The target is the long-chain-fatty-acid–CoA ligase FadD13 from Nocardiaceae.

Target sequence: MIITGGENVYPAEVEEALFDHPAVAEVAVIGTPDEKWGEAICAVVVPRPGATVDLEELRSHAAERIGRYKLPRRLELLNCLPRNAAGKVLKTELRRRYNTLS

Starting nanobody, numbered sequentially along the chain: QVQLQESGGGLVQPGGSLRLSCAASGRTSGILRSSWFRQAPGKEREFVAVASRLSGRTFYADSVQGRFTVSRDDAKNTVYLQMNSLKPEDTAVYYCAIDRLDPDSDYIRYWGQGTQVTVSA

This is the structural model for those sequences.
């Protein structure tokens, strides 16, 4: 659960809305520290080969399905998501990577 | 939990057309999108096309753009791939896949058994 601007946001709801975008091959949603919001919603996306993915396009697509306060404010692009041997996305590794970069 | 069965493959001359079908059975609720992949002998499986269930938006690999069309019949839980202007390089086993997201940001992809498409001069 992400708390942004005092609102509770479940990553799975945001992930579902973003994954519906056909240029998105994989997605994971994490919270990152933010001075204004407490946490900012960060989308970590693997685009399909040849696709261009930017934050405003993803926000516009997701806004048809979820409220504005649930939309990602940050986008990070990867070639692949980190996963354990069982295939589960390692969100702790993603948070470690992007919390230290921001 | 979900079974996928492809059909409609076969032998066709260059320039010809085929329509592939993928029927889904079992737990078909919660599917977010349906995809087509293909694998030629000695090559890795590659993406062909995807249709998003909720938005209806589609995306195609560059190699098939303008020639292939993905569509769905939700009443039959079936996805189609219309393949026009076929070329020898389209020869492959074609697989359909569906994706569901789990609450932990894991997704489960289910694969069909595949259907052979052969395009020979």
């Amino acid at each position: 659960m992400i708390i942004t601007g005092g609102e509770n946001v479940y990553p799975a709801e945001v992930e579902e809305a973003l994954f519906d975008h056909p240029a998105v091959a994989e997605v994971a949603v994490i919270g990152t520290p933010d001075e204004k919001w407490g946490e900012a919603i960060c989308a970590v996306v693997v685009p399909r080969p040849g696709a261009t993915v930017d934050l405003e396009e993803l926000r516009s697509h997701a806004a048809e399905r979820i409220g504005r306060y649930k939309l990602p404010r940050r986008l990070e692009l990867l070639n692949c998501l980190p996963r354990n041997a069982a295939g589960k996305v390692l969100k702790t590794e993603l948070r470690r990577r992007y919390n230290t970069l921001s | 939990q979900v079974q996928l069965q492809e059909s409609g493959g076969g032998l066709v001359q260059p320039g010809g057309s085929l329509r592939l079908s993928c029927a889904a059975s079992g737990r078909t609720s919660g599917i977010l999108r349906s995809s087509w992949f293909r694998q030629a002998p000695g090559k890795e499986r590659e993406f062909v096309a995807v249709a998003s269930r909720l938005s209806g938006r589609t995306f195609y690999a560059d190699s098939v753009q303008g020639r292939f069309t993905v569509s769905r019949d939700d009443a039959k839980n079936t996805v189609y791939l219309q393949m026009n202007s076929l070329k020898p390089e389209d020869t492959a086993v074609y697989y359909c896949a569906i994706d569901r997201l789990d609450p932990d940001s894991d997704y489960i992809r289910y694969w069909g058994q595949g259907t052979q498409v052969t395009v020979s001069a």

All structures and binding effects described here are computed, and none comes from an experiment.

## Design 1: V50S/R57L

With the starting nanobody as the reference, what does V50S/R57L do in CDR2? Predicted affinity decreases sharply, and no reliable binding pose emerges. In the reference, V50 rests against target P22 and R48, while R57 forms a salt bridge with target E57 and a hydrogen bond with H61. Serine offers less nonpolar surface and leucine can make neither polar bond, so either mutation could be responsible.

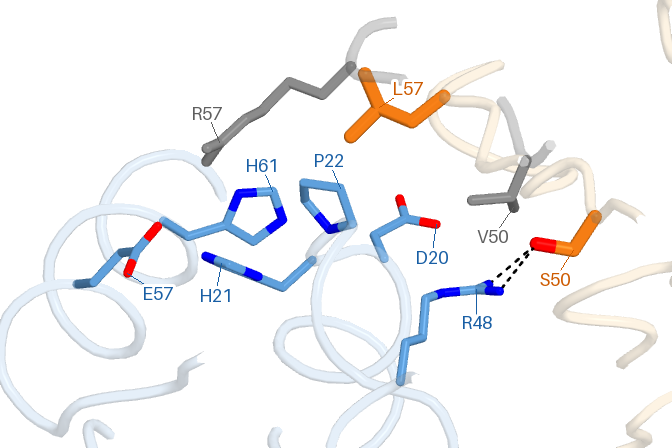
V50S/R57L near target P22, R48, E57 and H61, with old side chains in gray, new ones in orange and target residues in blue. Here and below, any dashes link polar atoms that lie close in one sampled model; the text counts only contacts that most of the models share.

## Design 2: S55P

How does CDR2 respond to S55P? The mutation is expected to reduce affinity greatly. S55 hydrogen bonds to target D20 through both its backbone and its side chain. Proline has neither an amide hydrogen nor a hydroxyl, which probably explains why the complex can no longer be modelled with confidence.

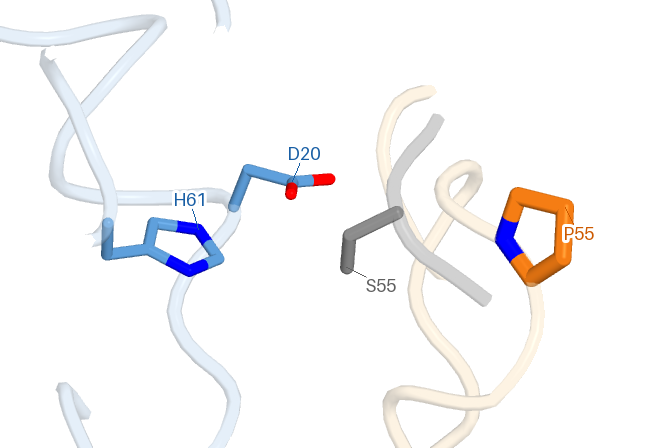
S55P overlaid on the reference pose, beside target D20 and H61.

## Design 3: S52I/S105T

What follows when S52I/S105T places branched side chains in CDR2 and CDR3? Predicted affinity falls steeply, leaving the pose uncertain. S52 lies against target D20 and hydrogen bonds to its backbone, while S105 bonds to target E15 and K91. Threonine keeps a hydroxyl and isoleucine does not, making S52I the likelier cause, though the two effects are not separated.

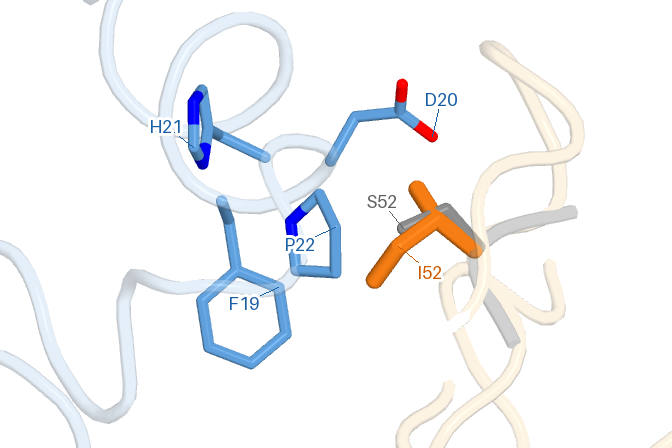
S52I overlaid on the reference pose, near target F19, D20, H21 and P22.

## Design 4: L54Y/R57L

Does L54Y/R57L suit this surface? A large decrease in affinity is predicted, with no dependable pose. L54 touches target D20 and R65, and its backbone bonds to D20. Tyrosine may fit differently there, but R57L again removes the groups that bond to target E57 and H61, so the ring cannot be judged alone.

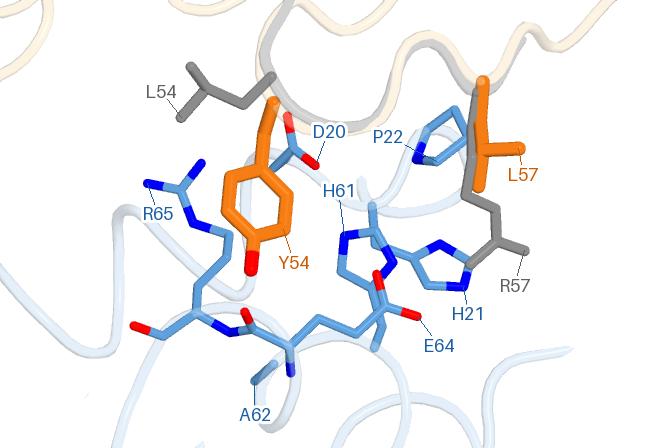
L54Y/R57L overlaid on the reference pose, near target D20, P22, H61 and R65.

## Design 5: R33V/D106W

What if R33V/D106W exchanges two charged residues for hydrophobic ones? Predicted affinity drops heavily, and the nanobody's placement becomes unclear. R33 in CDR1 lies against target F19 and hydrogen bonds to the backbone of F19, V24 and A25, which a valine side chain cannot do. D106 in CDR3 contacts target K88 and the backbone of V89. Both losses could contribute.

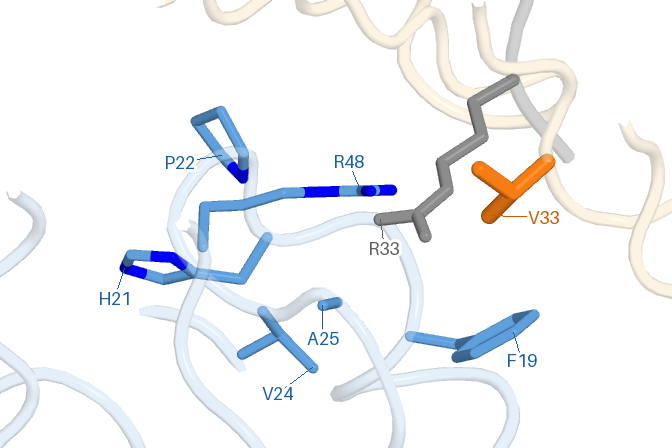
R33V beside target F19, V24, A25 and R48.

## Design 6: L32W/F59Y

How do the larger side chains of L32W/F59Y fare? Together they are expected to reduce affinity substantially, and they yield no trustworthy pose. L32 in CDR1 touches target E16 and F19, while F59 in CDR2 sits against target P22, R48 and A51. Tryptophan's bulk or tyrosine's hydroxyl may be hard to accommodate.

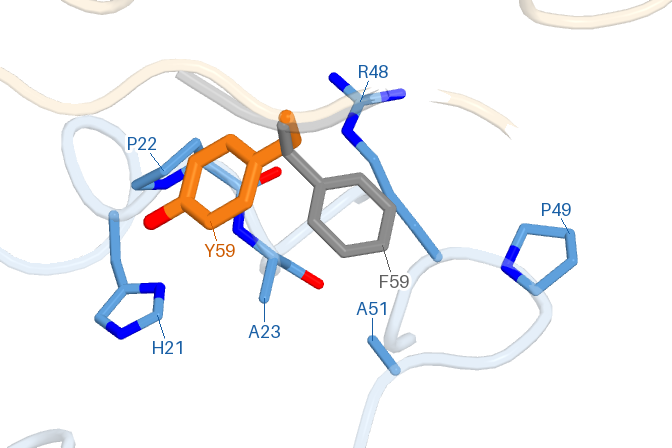
F59Y overlaid on the reference pose, near target P22, R48 and A51.

## Design 7: S52N

Can one polar residue stand in for another in S52N? Predicted affinity decreases sharply, and the binding mode is unresolved. Asparagine can form hydrogen bonds, but it is larger than serine. The contact with the backbone of target D20 therefore seems to depend on size and geometry as well as polarity.

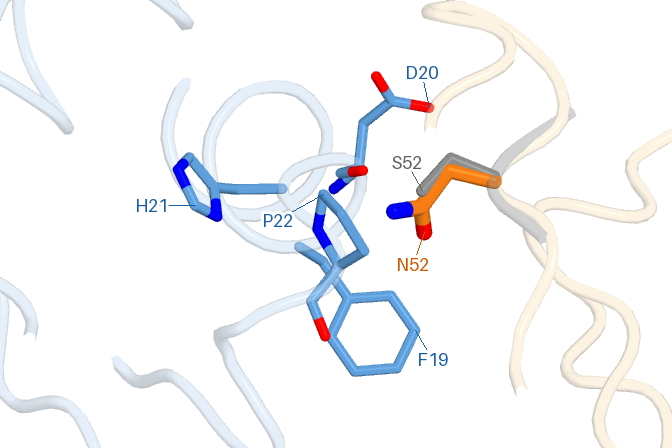
S52N overlaid on the reference pose, beside target D20, H21 and P22.

## Design 8: L54F/D104F

What comes of adding two phenylalanines with L54F/D104F? The result is a large loss of predicted affinity, without a convincing pose. L54 contacts target D20 and R65, whereas D104 in CDR3 only grazes target K88. A ring may fit poorly at position 54, or losing aspartate may alter CDR3.

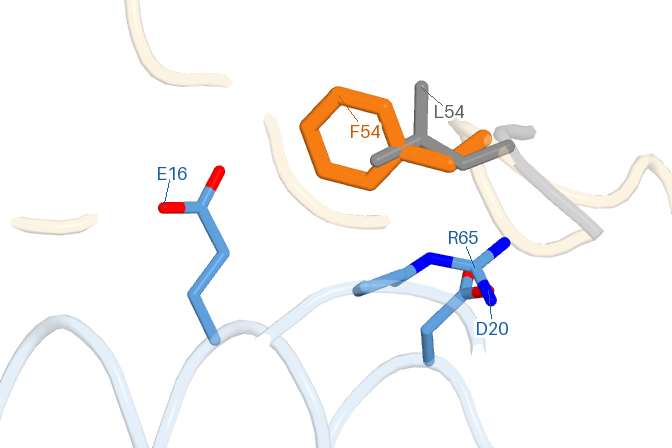
L54F near target E16, D20 and R65.

## Design 9: S105D

What does a negative charge from S105D bring to CDR3? It is expected to reduce affinity strongly, and the complex becomes uncertain. The serine hydrogen bonds to target E15 and K91. Aspartate might pair with the lysine, but it cannot donate a hydrogen bond to the glutamate and probably repels it.

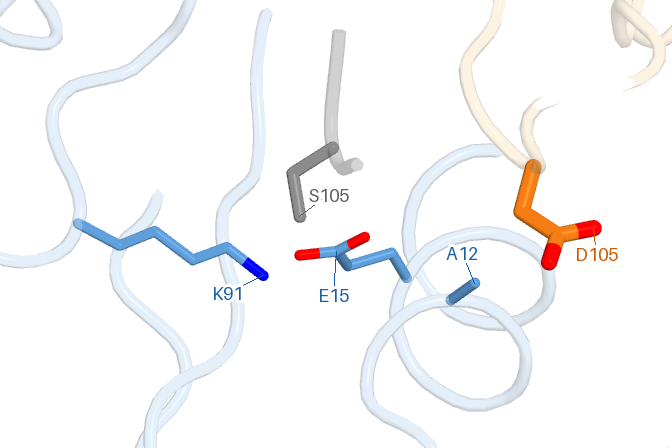
S105D overlaid on the reference pose, near target A12, E15 and K91.

## Design 10: P103D

Does P103D, in the same loop, make a difference? Predicted affinity falls far below that of the reference, with no well-defined pose. P103 has no consistent contact with the target, so contacts do not explain the result. Its rigid ring may help shape CDR3.

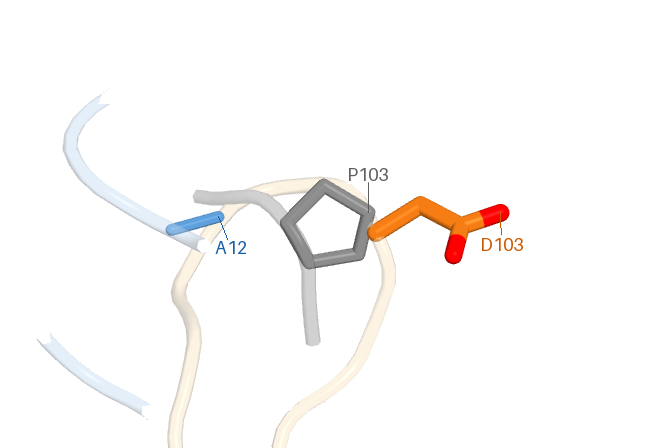
P103D with target A12.

## Design 11: Y107T

What happens when Y107T removes a ring from CDR3? Predicted affinity decreases greatly, and the nanobody cannot be placed reliably. Y107 makes no lasting target contact in this reference, so the cause is unclear. The ring might support the loop's conformation.

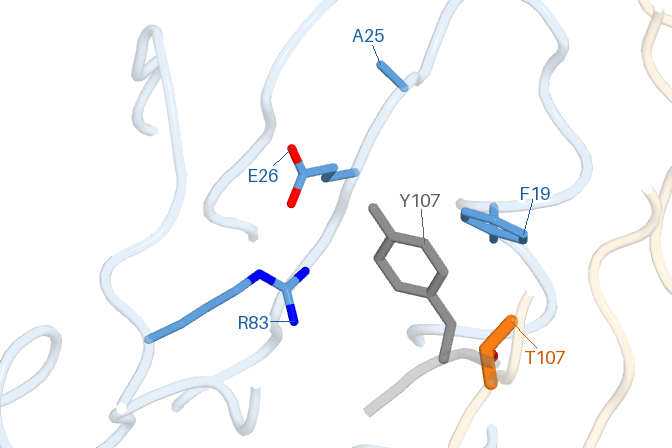
Y107T overlaid on the reference pose, near target F19, A25, E26 and R83.

## Design 12: D99E

How much does the extra methylene group of D99E matter? Predicted affinity increases, and this design becomes the reference. Both acids rest against target F19 from CDR3. Elsewhere, binder R109 is no longer close to the like charge of target R48. The longer side chain may allow a rearrangement that eases this repulsion.

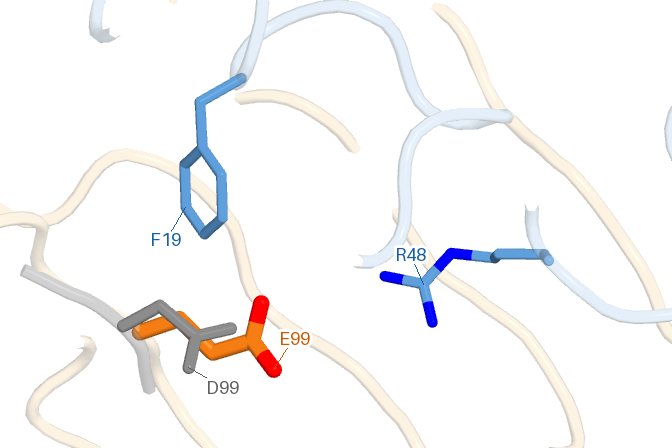
D99E beside target F19 and R48.

## Design 13: R33I

With D99E carried forward, what is the effect of R33I? It is expected to reduce affinity severely, and no clear pose remains. Isoleucine could still touch target F19, but cannot reproduce arginine's hydrogen bonds to the backbone of F19, V24 and A25. Those bonds appear to outweigh any cost of lying near the positive target R48.

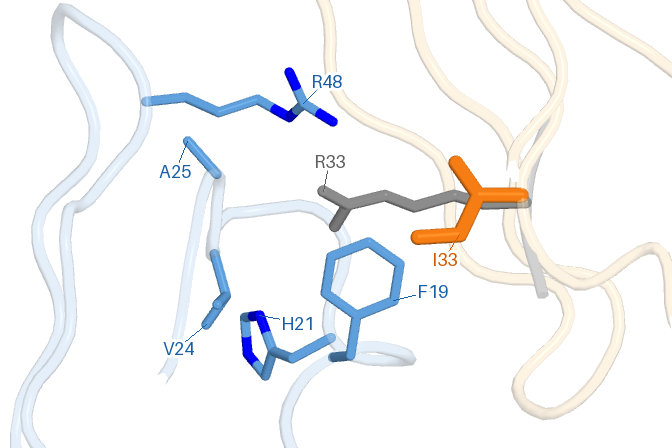
R33I overlaid on the reference pose, near target F19, V24, A25 and R48.

## Design 14: V50L/T58M

How does CDR2 take the longer side chains of V50L/T58M? Predicted affinity drops steeply, and the binding geometry is in doubt. V50 already meets target P22 and R48, while T58 only brushes P22. Leucine may crowd this patch, although an effect of methionine cannot be excluded.

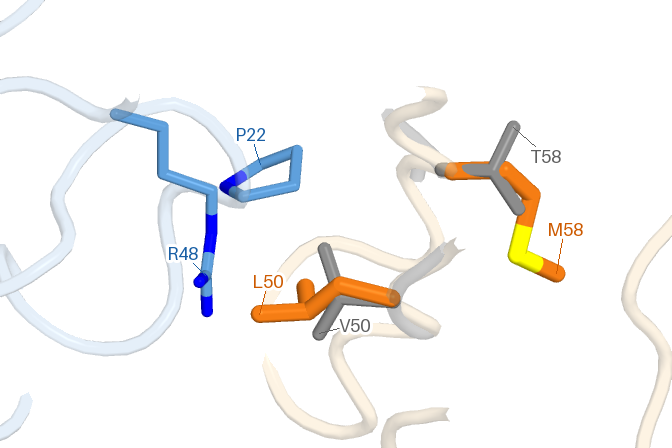
V50L/T58M overlaid on the reference pose, beside target P22 and R48.

## Design 15: L54P

What does L54P do to the CDR2 loop? Predicted affinity decreases, though less drastically than in the earlier losses. In the current reference, the backbone of L54 hydrogen bonds to target D20 and R65. Proline still touches both residues but loses both bonds, plausibly because it lacks an amide hydrogen and constrains the backbone.

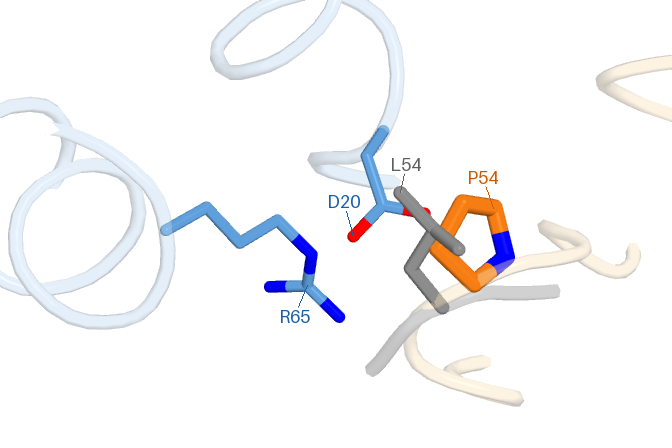
L54P beside target D20 and R65.

## Design 16: S52Y

Is an aromatic hydroxyl, supplied by S52Y, a match for this site? A large reduction in affinity is expected, with no credible pose. Tyrosine holds its hydroxyl much farther out than the serine that bonds to the backbone of target D20. Together with the asparagine and isoleucine designs, this suggests there is room only for a small residue.

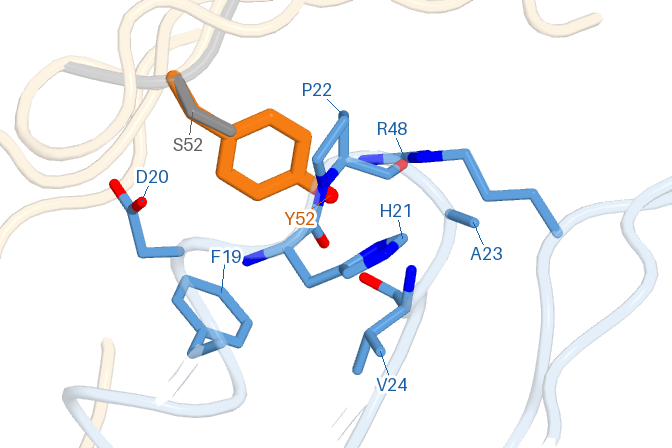
S52Y overlaid on the reference pose, near target F19, D20, P22 and V24.

## Design 17: R33F/L54I

Where does R33F/L54I lead? Predicted affinity decreases sharply, and the modelled complex is unreliable. Isoleucine changes the shape presented to target D20 and R65, while phenylalanine cannot make R33's hydrogen bonds to the target backbone. The result for R33I suggests that losing arginine could be enough, leaving the effect of L54I unknown.

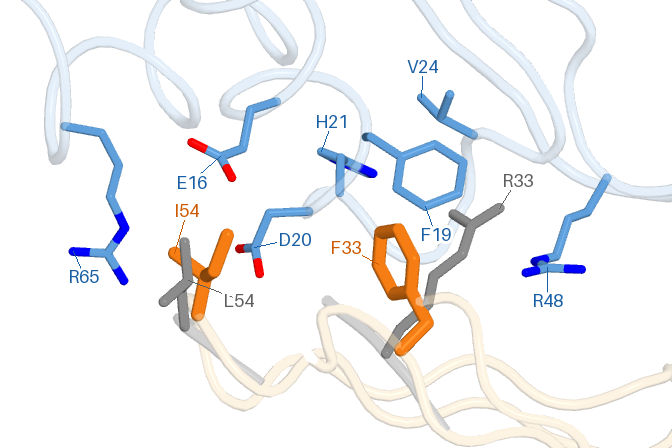
R33F/L54I overlaid on the reference pose, near target F19, D20, V24 and R65.

## Design 18: L32G/L54R

What results from replacing two leucines with L32G/L54R? The pair is expected to enhance affinity, and it joins D99E in the new reference. Where L32 rests on target E16 and F19, glycine only skims F19 and D20. R54 keeps the backbone bond to target D20 and still touches D20 and R65, but loses the bond to R65 and brings a like charge near it.

These contacts do not readily explain the gain. Glycine may let CDR1 relax, or arginine may suit the generally acidic surroundings, but neither mutation can be credited alone.

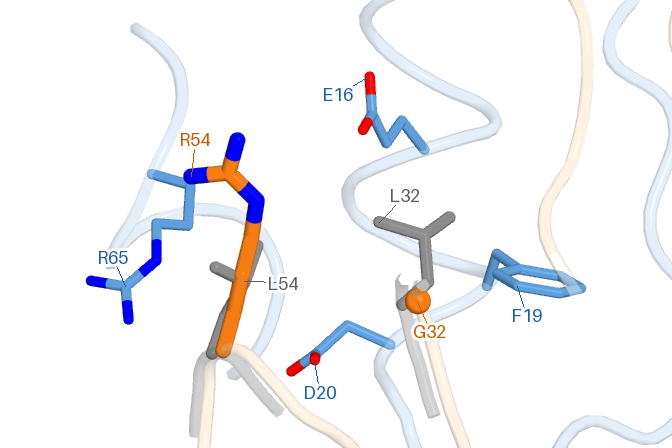
L32G/L54R near target E16, F19, D20 and R65.

## Design 19: R100V/Y107Q

How does CDR3 respond to R100V/Y107Q? Predicted affinity is essentially unchanged, so the reference stays. Arginine and valine at position 100 both make only glancing contact with target F19. Y107 now lies against target F19 and E26, and glutamine keeps the F19 contact while hydrogen bonding to the backbone of target A25.

Binder E99 also gains a salt bridge with target R48, and binder S105 a backbone hydrogen bond with target R83. These polar contacts may simply offset the loss of the ring.

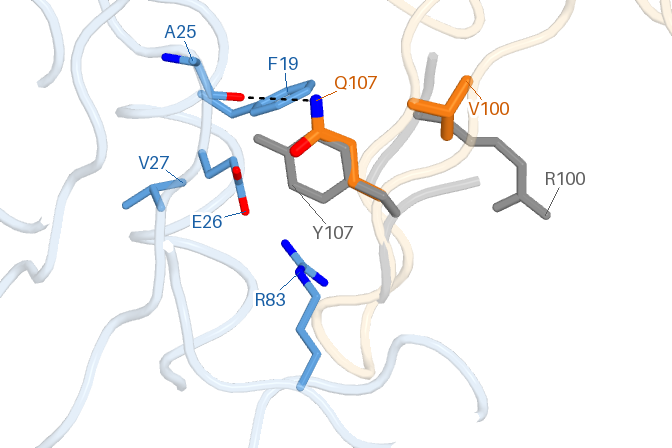
R100V/Y107Q near target F19, A25, E26 and R83.

## What the predictions favor

The best design is design 18, which carries L32G/L54R/D99E and has a much higher predicted affinity than the starting nanobody, with a confidently modelled interface.

Its sequence is: QVQLQESGGGLVQPGGSLRLSCAASGRTSGIGRSSWFRQAPGKEREFVAVASRRSGRTFYADSVQGRFTVSRDDAKNTVYLQMNSLKPEDTAVYYCAIERLDPDSDYIRYWGQGTQVTVSA

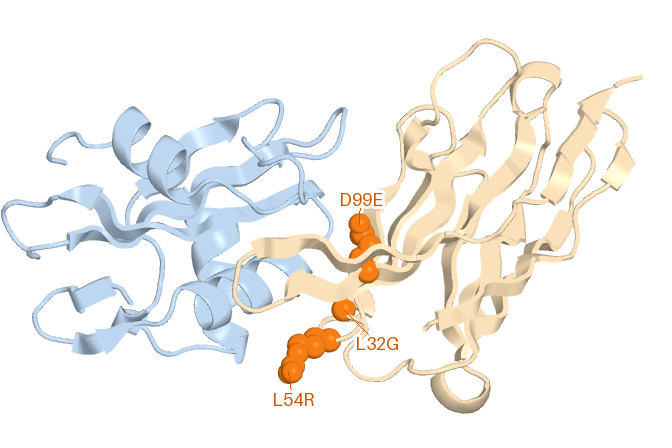
The whole final complex, with the target in pale blue, the binder in pale orange and the mutated side chains of L32G/L54R/D99E as orange spheres.

The predictions favor a binder that surrounds the target stretch from F19 to A25 with well-placed hydrogen bond donors. These include a long arginine at binder position 33 to reach the target backbone, a small serine at 52, and a serine at 55 that joins the backbone of 54 in holding target D20. Binder F47, V50 and F59 supply nonpolar surface around target P22 and R48. Binder R57 pairs with target E57 and E64, although its contribution, like theirs, is never isolated.

In CDR3, the predictions prefer glutamate to aspartate at 99, proline at 103, and a neutral hydrogen bond donor at 105 facing target E15. Binder L101 and Y107 cover target F19, and glutamine is tolerated at 107 alongside R100V. Glycine at binder position 32 and arginine at 54 are supported as a pair.

The changes to avoid in the binder are hydrophobic replacements for R33, larger residues at 52, proline at 54 or 55, aspartate at 103 or 105, and threonine at 107.